User: The target is the acyl carrier protein from Enhygromyxa salina.

Target sequence: MHAHQAQTDPVALIEELTNMIAHKLDVRIDEADITPTVPLLEGGLLLDSMILFELITLIEQRYEVVFPSDGLNTENFANLTVLAGHVNGLIAAKAGQGGRG

Starting nanobody, numbered sequentially along the chain: QVQLQESGGGLVQAGGSLRLSCAASGNISRVKLYGWYRQAPGKERELVASISSDGSTYYADSVKGRFTISRDNAKNTVYLQMNSLKPEDTAVYYCAASLGYSDREIPYLEIFMDYWGQGTQVTVSS

Computed backbone of the complex, before any changes:
């Protein structure tokens, strides 16, 4: 089944990222505490570097994208709203670069 | 938990030298990389040098040839030897430690630093 959708339902993407954090990473964080605006790092969920690498790996595998090194910064990982926007940008850029529809 | 304590900062004339120390304690066996960062007033914090658990080092272009990072595993201490200091080196210097490692890039990226010291001021006068 071709489940690829027009990129960019940010609500659905945030829900998938929430599921990754709550259920697929080795963390003890209640799903109710994972909101679109909670800080992922300092002042919020406090994801450490090992968990961040796992999250990045899950995202890259799930959406078949690659984070460029200059996109790996505290601004892009501030919260799920920001992160989802960045991931959507990566998905859109891949689709445009594929040049095939 | 990892605690990092910097020391060795101070006032020095241009052309002079300082050695910064970072004493690490706590659950340090899992640390994969130590780094020195600096932040000048009004500027973003930037990586100066790093040393990984396998001994590999990295230096920012602005300090190559003048600064040397090293570690003493018996003392759990990381050093930054700073020679030929310039007024542009004036900043608060921070020690940082990372538990993670990535095959795509060296985990010296600031987002991957899990623990930070309080910082030590280095002031280079002309």
């Amino acid at each position: 089944m071709h489940a690829h959708q027009a990129q960019t339902d940010p609500v659905a993407l945030i829900e998938e990222l929430t599921n990754m954090i709550a259920h697929k990473l080795d963390v003890r964080i209640d799903e109710a505490d994972i909101t679109p605006t909670v800080p992922l790092l300092e002042g919020g969920l406090l994801l450490d570097s090992m968990i961040l690498f796992e999250l990045i790996t899950l995202i890259e595998q799930r959406y078949e994208v690659v984070f460029p090194s200059d996109g790996l910064n505290t601004e892009n990982f501030a919260n799920l709203t920001v992160l989802a926007g960045h991931v959507n940008g990566l998905i859109a850029a891949k689709a445009g670069q594929g040049g095939r529809g | 938990q990892v605690q990092l304590q910097e020391s060795g900062g101070g006032l020095v004339q241009a052309g002079g030298s300082l050695r910064l120390s970072c004493a690490a304690s706590g659950n340090i066996s899992r640390v994969k990389l130590y780094g020195w960062y600096r932040q000048a007033p009004g500027k973003e914090r930037e990586l100066v040098a790093s040393i990984s658990s396998d001994g590999s080092t990295y230096y920012a272009d602005s300090v190559k040839g003048r600064f040397t990072i090293s570690r003493d595993n018996a003392k759990n201490t990381v050093y930054l030897q700073m020679n030929s200091l310039k007024p542009e080196d004036t900043a608060v210097y921070y020690c940082a430690a990372s538990l993670g490692y990535s095959d795509r890039e060296i985990p010296y990226l600031e987002i991957f630093m899990d623990y930070w010291g309080q910082g030590t001021q280095v002031t280079v006068s002309s």

Reply: All structures and binding effects discussed here are computed predictions, and none has been measured.

User: With the starting nanobody as the template, can you tell me whether D114L damages the interface? In CDR3, D114 hydrogen-bonds to the target's S49, including its backbone, but sits near the like-charged target residue D48.

Reply: Yes, binding likely suffers badly, and no reliable pose emerges. Leucine removes the charge repulsion, but its side chain cannot form hydrogen bonds, which probably matter more here.

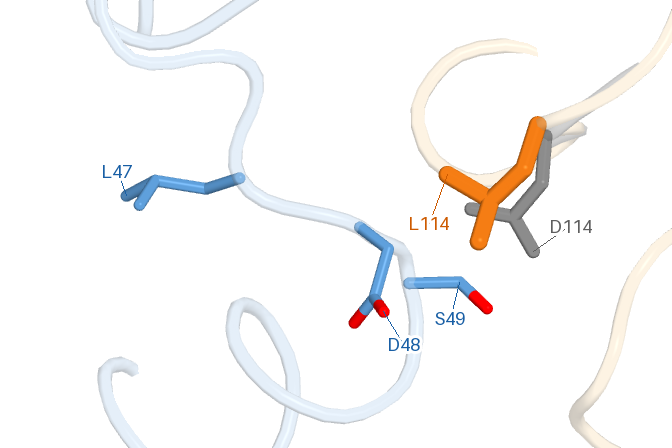
D114L laid onto the template's pose near L47, D48 and S49, with the old side chain gray, the new one orange and target residues blue. The close-ups each come from a single predicted structure, whose polar contacts are dashed; a bond that most other predictions lack is treated as absent in the text.

User: Would S98R disrupt binding? The binder's S98, also in CDR3, only grazes the target's S49.

Reply: Yes, predicted binding is severely disrupted, leaving no trustworthy pose. A long, charged arginine may not fit where a small serine sat.

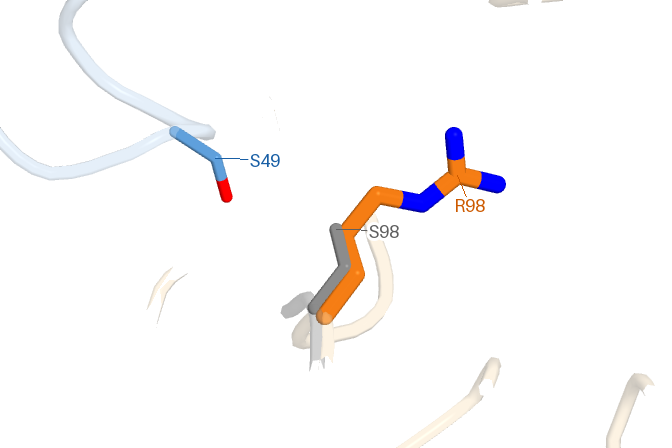
S98R beside the target's S49.

User: Does binding get worse or better with E105Y/L109M? In CDR3, E105 has no steady target contact, while L109 rests on the target's L72.

Reply: Worse, most likely. Y105 packs against the target's F53 and L72 and hydrogen-bonds to its E60, but M109 keeps no steady contact. Losing the leucine's packing may outweigh the tyrosine's gains, though the two effects can't be separated.

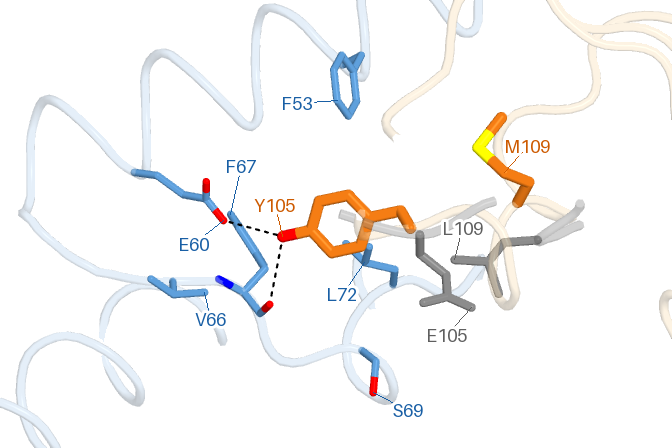
E105Y/L109M near target residues including F53, E60 and L72.

User: Could I111W damage the interface? This CDR3 isoleucine nestles among the target's L41, L52, L72, N73, T74 and F77.

Reply: Yes, binding likely suffers greatly, with no dependable pose. Those residues form a largely hydrophobic pocket, and tryptophan's double ring is probably too big for it.

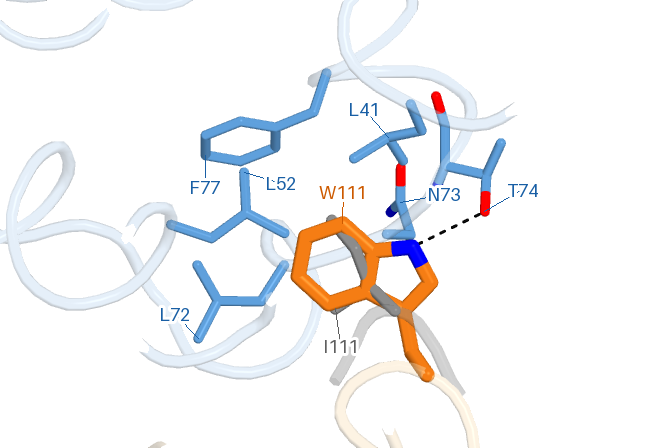
I111W among the target's L41, L52, L72, N73, T74 and F77.

User: Would L99Q/S102K disrupt binding? In CDR3, L99 lies against the target's M50, and S102 against its F53.

Reply: Yes, the prediction is far poorer, and the binder finds no convincing placement. A polar amide and a positive charge plausibly make poor partners for these greasy helix residues, but either swap could be responsible.

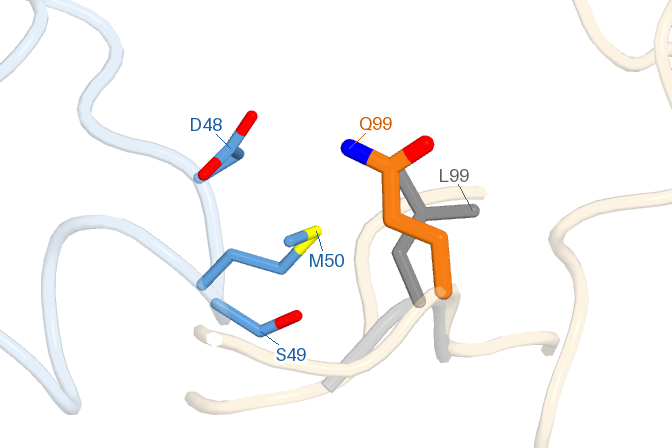
L99Q laid onto the template's pose near the target's D48, S49 and M50.

User: Is binding worse or better with I111S, at the isoleucine in the pocket around the target's L41, L72 and F77?

Reply: Much worse, most likely, and the pose is uncertain. Small, polar serine would leave the pocket mostly empty. Together with the tryptophan variant, this suggests that the site needs filling without crowding.

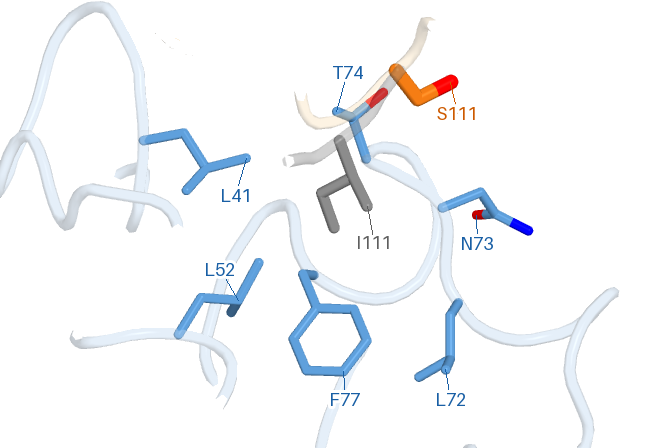
I111S among the target's L41, L52, L72, N73, T74 and F77.

User: Can you tell whether S102L/F112I damages the interface? The binder's S102 touches the target's F53, and F112, in CDR3, spans the target's S49, F53, I56 and L72.

Reply: Yes, binding likely suffers heavily, and no credible pose remains. Isoleucine may not cover the surface that the flat ring did, or leucine may crowd F53. This variant can't tell us which.

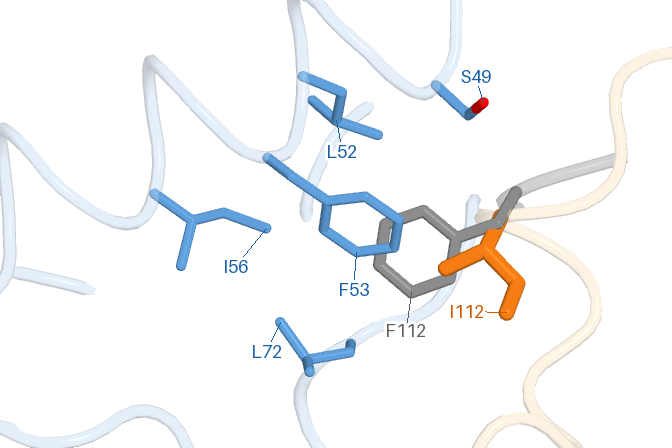
F112I near the target's S49, L52, F53, I56 and L72.

User: Would I111E/F112Y disrupt binding? I111 fills the target's pocket, and F112 lies next door against the target's F53 and I56.

Reply: Yes, modelled binding falls sharply, without a reliable pose. Burying glutamate's charge among hydrocarbon side chains would be costly and could be explanation enough. The effect of tyrosine's extra hydroxyl stays unknown.

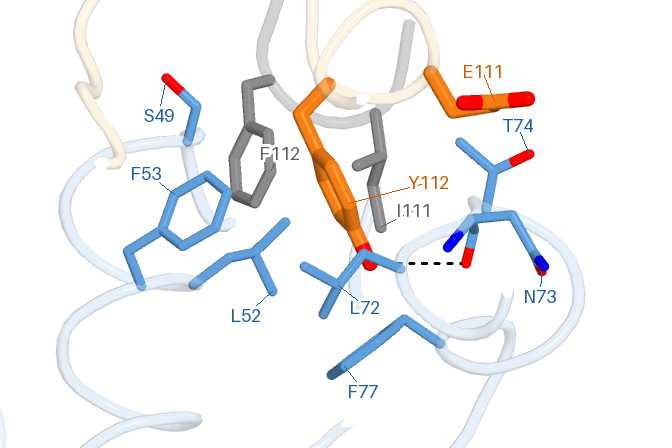
I111E/F112Y near target residues including L52, F53, L72 and F77.

User: Does binding get worse or better with L99F, where the leucine leans on the target's M50?

Reply: Worse, most likely. F99 still packs on M50, while the binder's Y101 takes over from S102 in touching the target's F53. The larger ring may nudge the loop into a less favorable arrangement without finding a new partner itself.

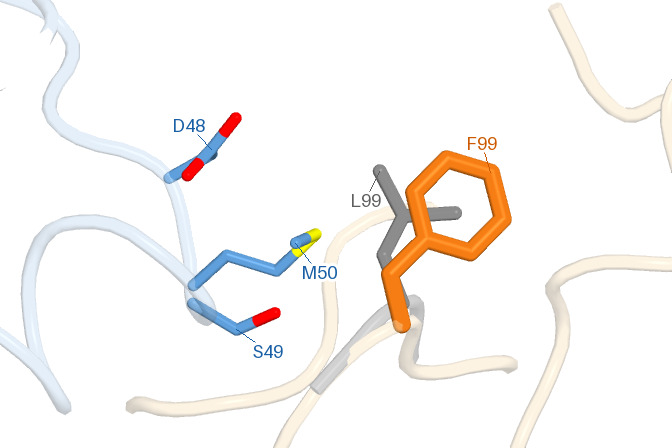
L99F beside the target's D48, S49 and M50.

User: Might L99I damage the interface, given that same contact between the leucine and the target's M50?

Reply: No, it likely benefits binding, and this variant becomes the template. I99 keeps M50 and also packs against the target's D48. Isoleucine is the same size as leucine but branches nearer the backbone, which seems to suit this spot.

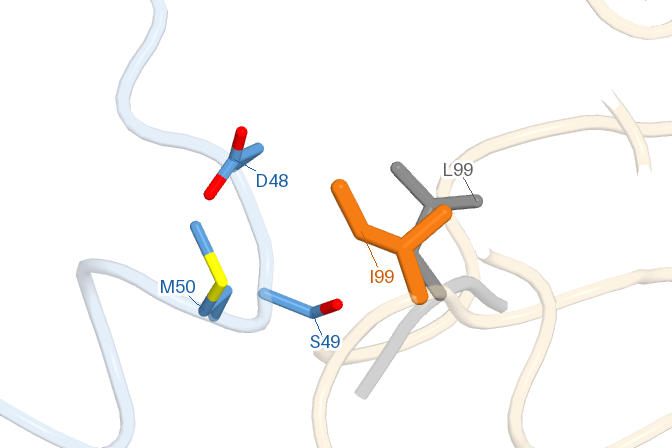
L99I beside the target's D48, S49 and M50.

User: Would I111R disrupt binding? In the new template, I111 touches the target's L41, L72, N73, T74 and F77.

Reply: Yes, predicted binding is drastically weakened, and no dependable pose is found. Arginine is long and charged, and the pocket offers no acidic partner. Like the other swaps here, it points to a need for a medium-sized hydrophobic side chain.

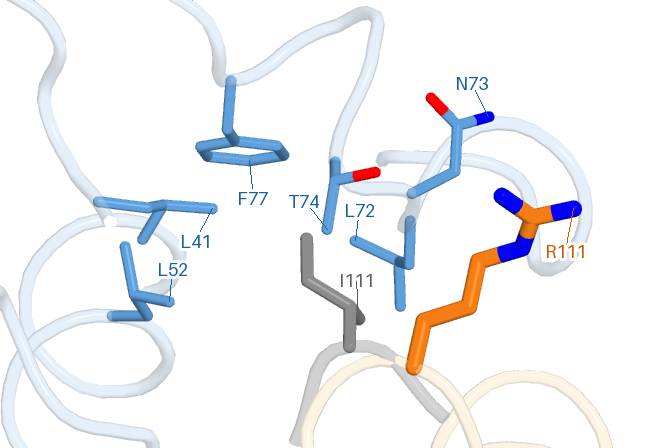
I111R among the target's L41, L52, L72, N73, T74 and F77.

User: Is binding worse or better with D103E? This CDR3 aspartate has no lasting contact with the target.

Reply: Better, most likely, so the swap joins L99I in the template. E103 keeps the negative charge and adds a carbon, but it makes no steady contact either. The contacts don't explain the gain.

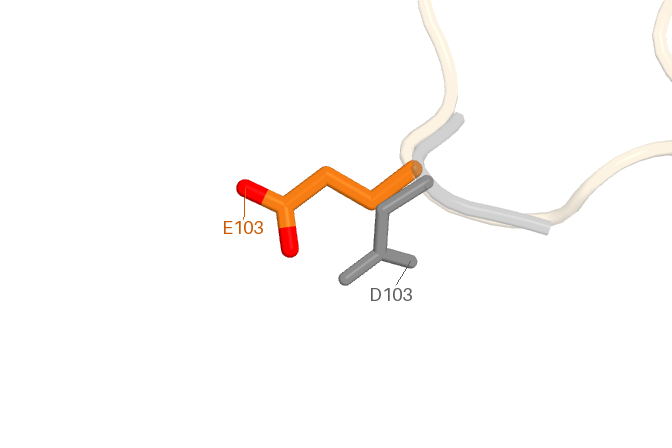
D103E, with no target residue close enough to be drawn.

User: Can you tell me whether G100Y/D114N damages the interface? In CDR3, the backbone of G100 hydrogen-bonds to the target's S49, which D114 also holds through hydrogen bonds.

Reply: Yes, binding likely suffers severely, with no trustworthy pose. Neutral asparagine may hold S49 less well than aspartate, which would agree with D114L, or the tyrosine ring may be too bulky. Neither swap can be singled out.

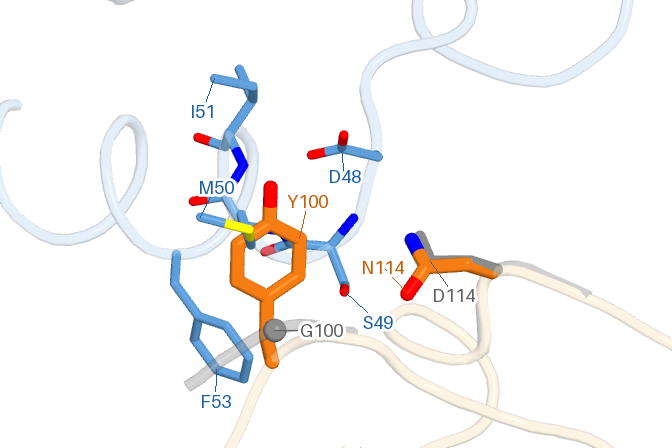
G100Y/D114N laid onto the template's pose near target residues including D48, S49, M50 and F53.

User: Would L109I disrupt binding? The binder's leucine sits against the target's L72.

Reply: Yes, binding is predicted to be far weaker. I109 still touches L72, so the contacts don't account for the drop. Branching near the backbone may strain the loop here, although the same swap was favored at binder position 99.

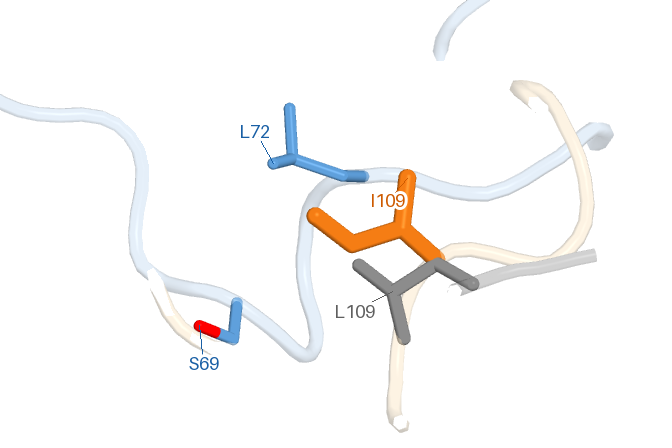
L109I near the target's S69 and L72.

User: Does binding get worse or better with S98P? In the current template, S98 hydrogen-bonds to the target's S49.

Reply: Much worse, most likely. P98 only brushes S49, and the binder's F112 loses contact with the target's L52. Proline lacks the hydroxyl and constrains the backbone, so it may both remove a bond and distort the loop.

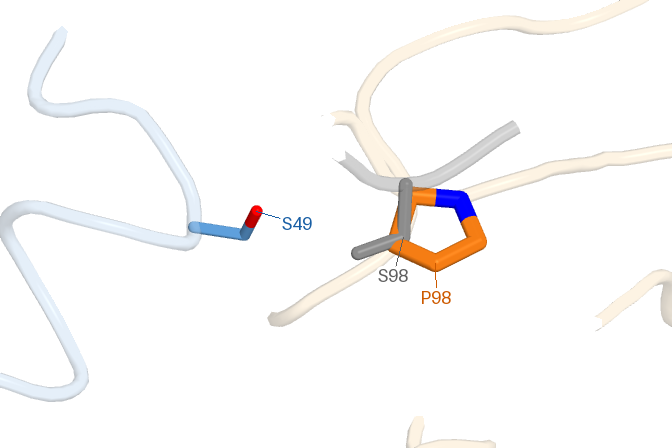
S98P beside the target's S49.

User: Could G100I/P107I damage the interface? The backbone of G100 bonds to the target's S49, while P107, further along CDR3, just skims the target's F53.

Reply: No, the pair likely benefits binding, and both enter the template. I100 packs against S49, M50 and F53, and I107 against F53. The binder's R104 also gains contact with F53, and its I106 with the target's L72.

Along with the glycine's bond, hydrogen bonds are lost from the binder's S98 to S49 and from R104 to the backbone of the target's F67, and F112 leaves L72. Fuller hydrophobic coverage of the helix probably outweighs these losses, though neither swap can take the credit alone.

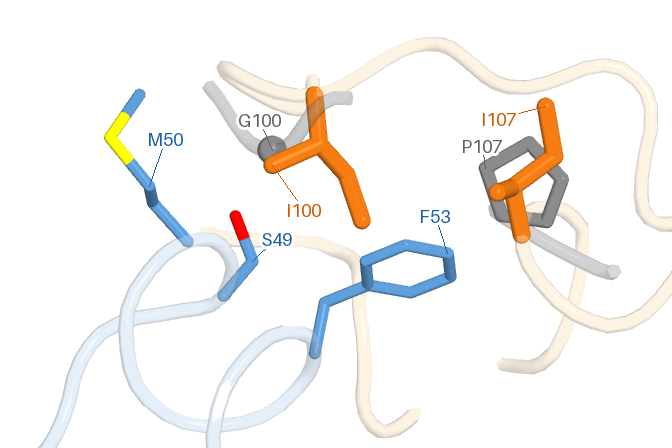
G100I/P107I near the target's S49, M50 and F53.

User: Would Y58R/I100L disrupt binding? Y58, in CDR2, has no steady target contact, while I100 covers the target's S49, M50 and F53.

Reply: No, the pair is predicted to enhance binding, and both swaps are kept. L100 touches the same target residues, and R58 has no steady partner. Leucine may fit the helix more comfortably, but the contacts don't reveal why the variant improves or which swap matters.

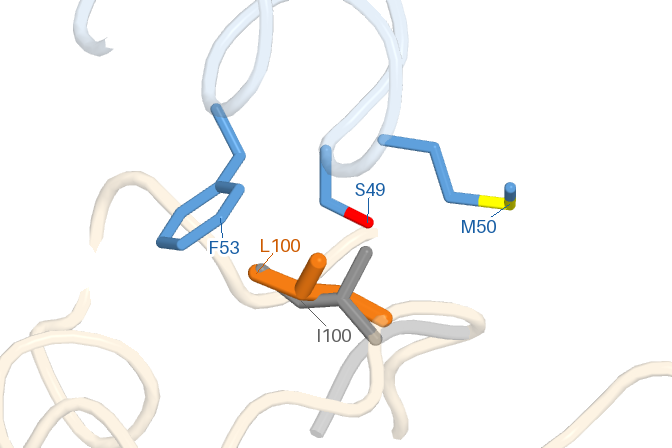
I100L beside the target's S49, M50 and F53.

User: Which design comes out best overall?

Reply: That last variant, which carries Y58R/L99I/G100L/D103E/P107I relative to the starting nanobody. It is predicted to bind far better than the start, and its interface is modelled with confidence.

Final sequence: QVQLQESGGGLVQAGGSLRLSCAASGNISRVKLYGWYRQAPGKERELVASISSDGSTRYADSVKGRFTISRDNAKNTVYLQMNSLKPEDTAVYYCAASILYSEREIIYLEIFMDYWGQGTQVTVSS

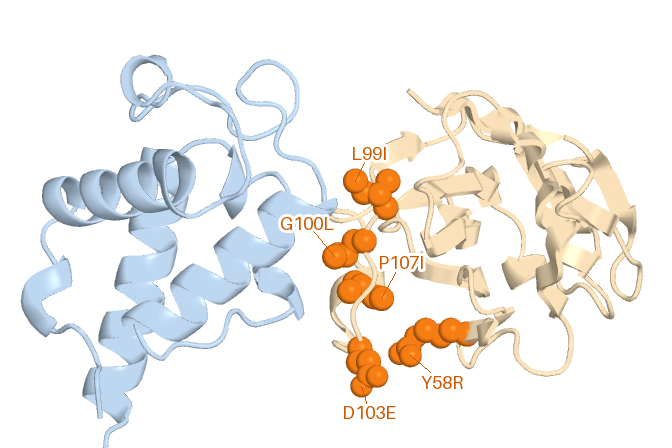
The whole final complex, with the target pale blue, the binder pale orange and the side chains that differ from the start as orange spheres.

User: What does this target want from a binder?

Reply: The predictions favor a CDR3 that combines well-fitted hydrophobic side chains with a few polar anchors. I111 fills the target's pocket of L41, L52, L72, N73, T74 and F77. Beside it, the ring of F112 covers the target's S49, L52, F53 and I56, though it was never swapped alone.

Medium aliphatic side chains are favored along the target's helix, with I99 on D48 and M50, and L100 on S49, M50 and F53. The binder's I106 bridges the target's F53 and L72, and position 109 prefers leucine against the target's S69 and L72. I107 belongs to a favored pair of swaps, but has no steady contact in the final model.

On the polar side, the predictions favor keeping D114 and S98, which both hydrogen-bond to the target's S49 in the final model. There the binder's S102 also touches the target's F53, and R104 forms a salt bridge with its E60.

They disfavor bulky, small polar or charged residues at binder position 111, arginine or proline at 98, phenylalanine at 99 and leucine at 114. Even isoleucine for leucine is favored at 99 and strongly disfavored at 109, so shape appears to matter as much as hydrophobicity.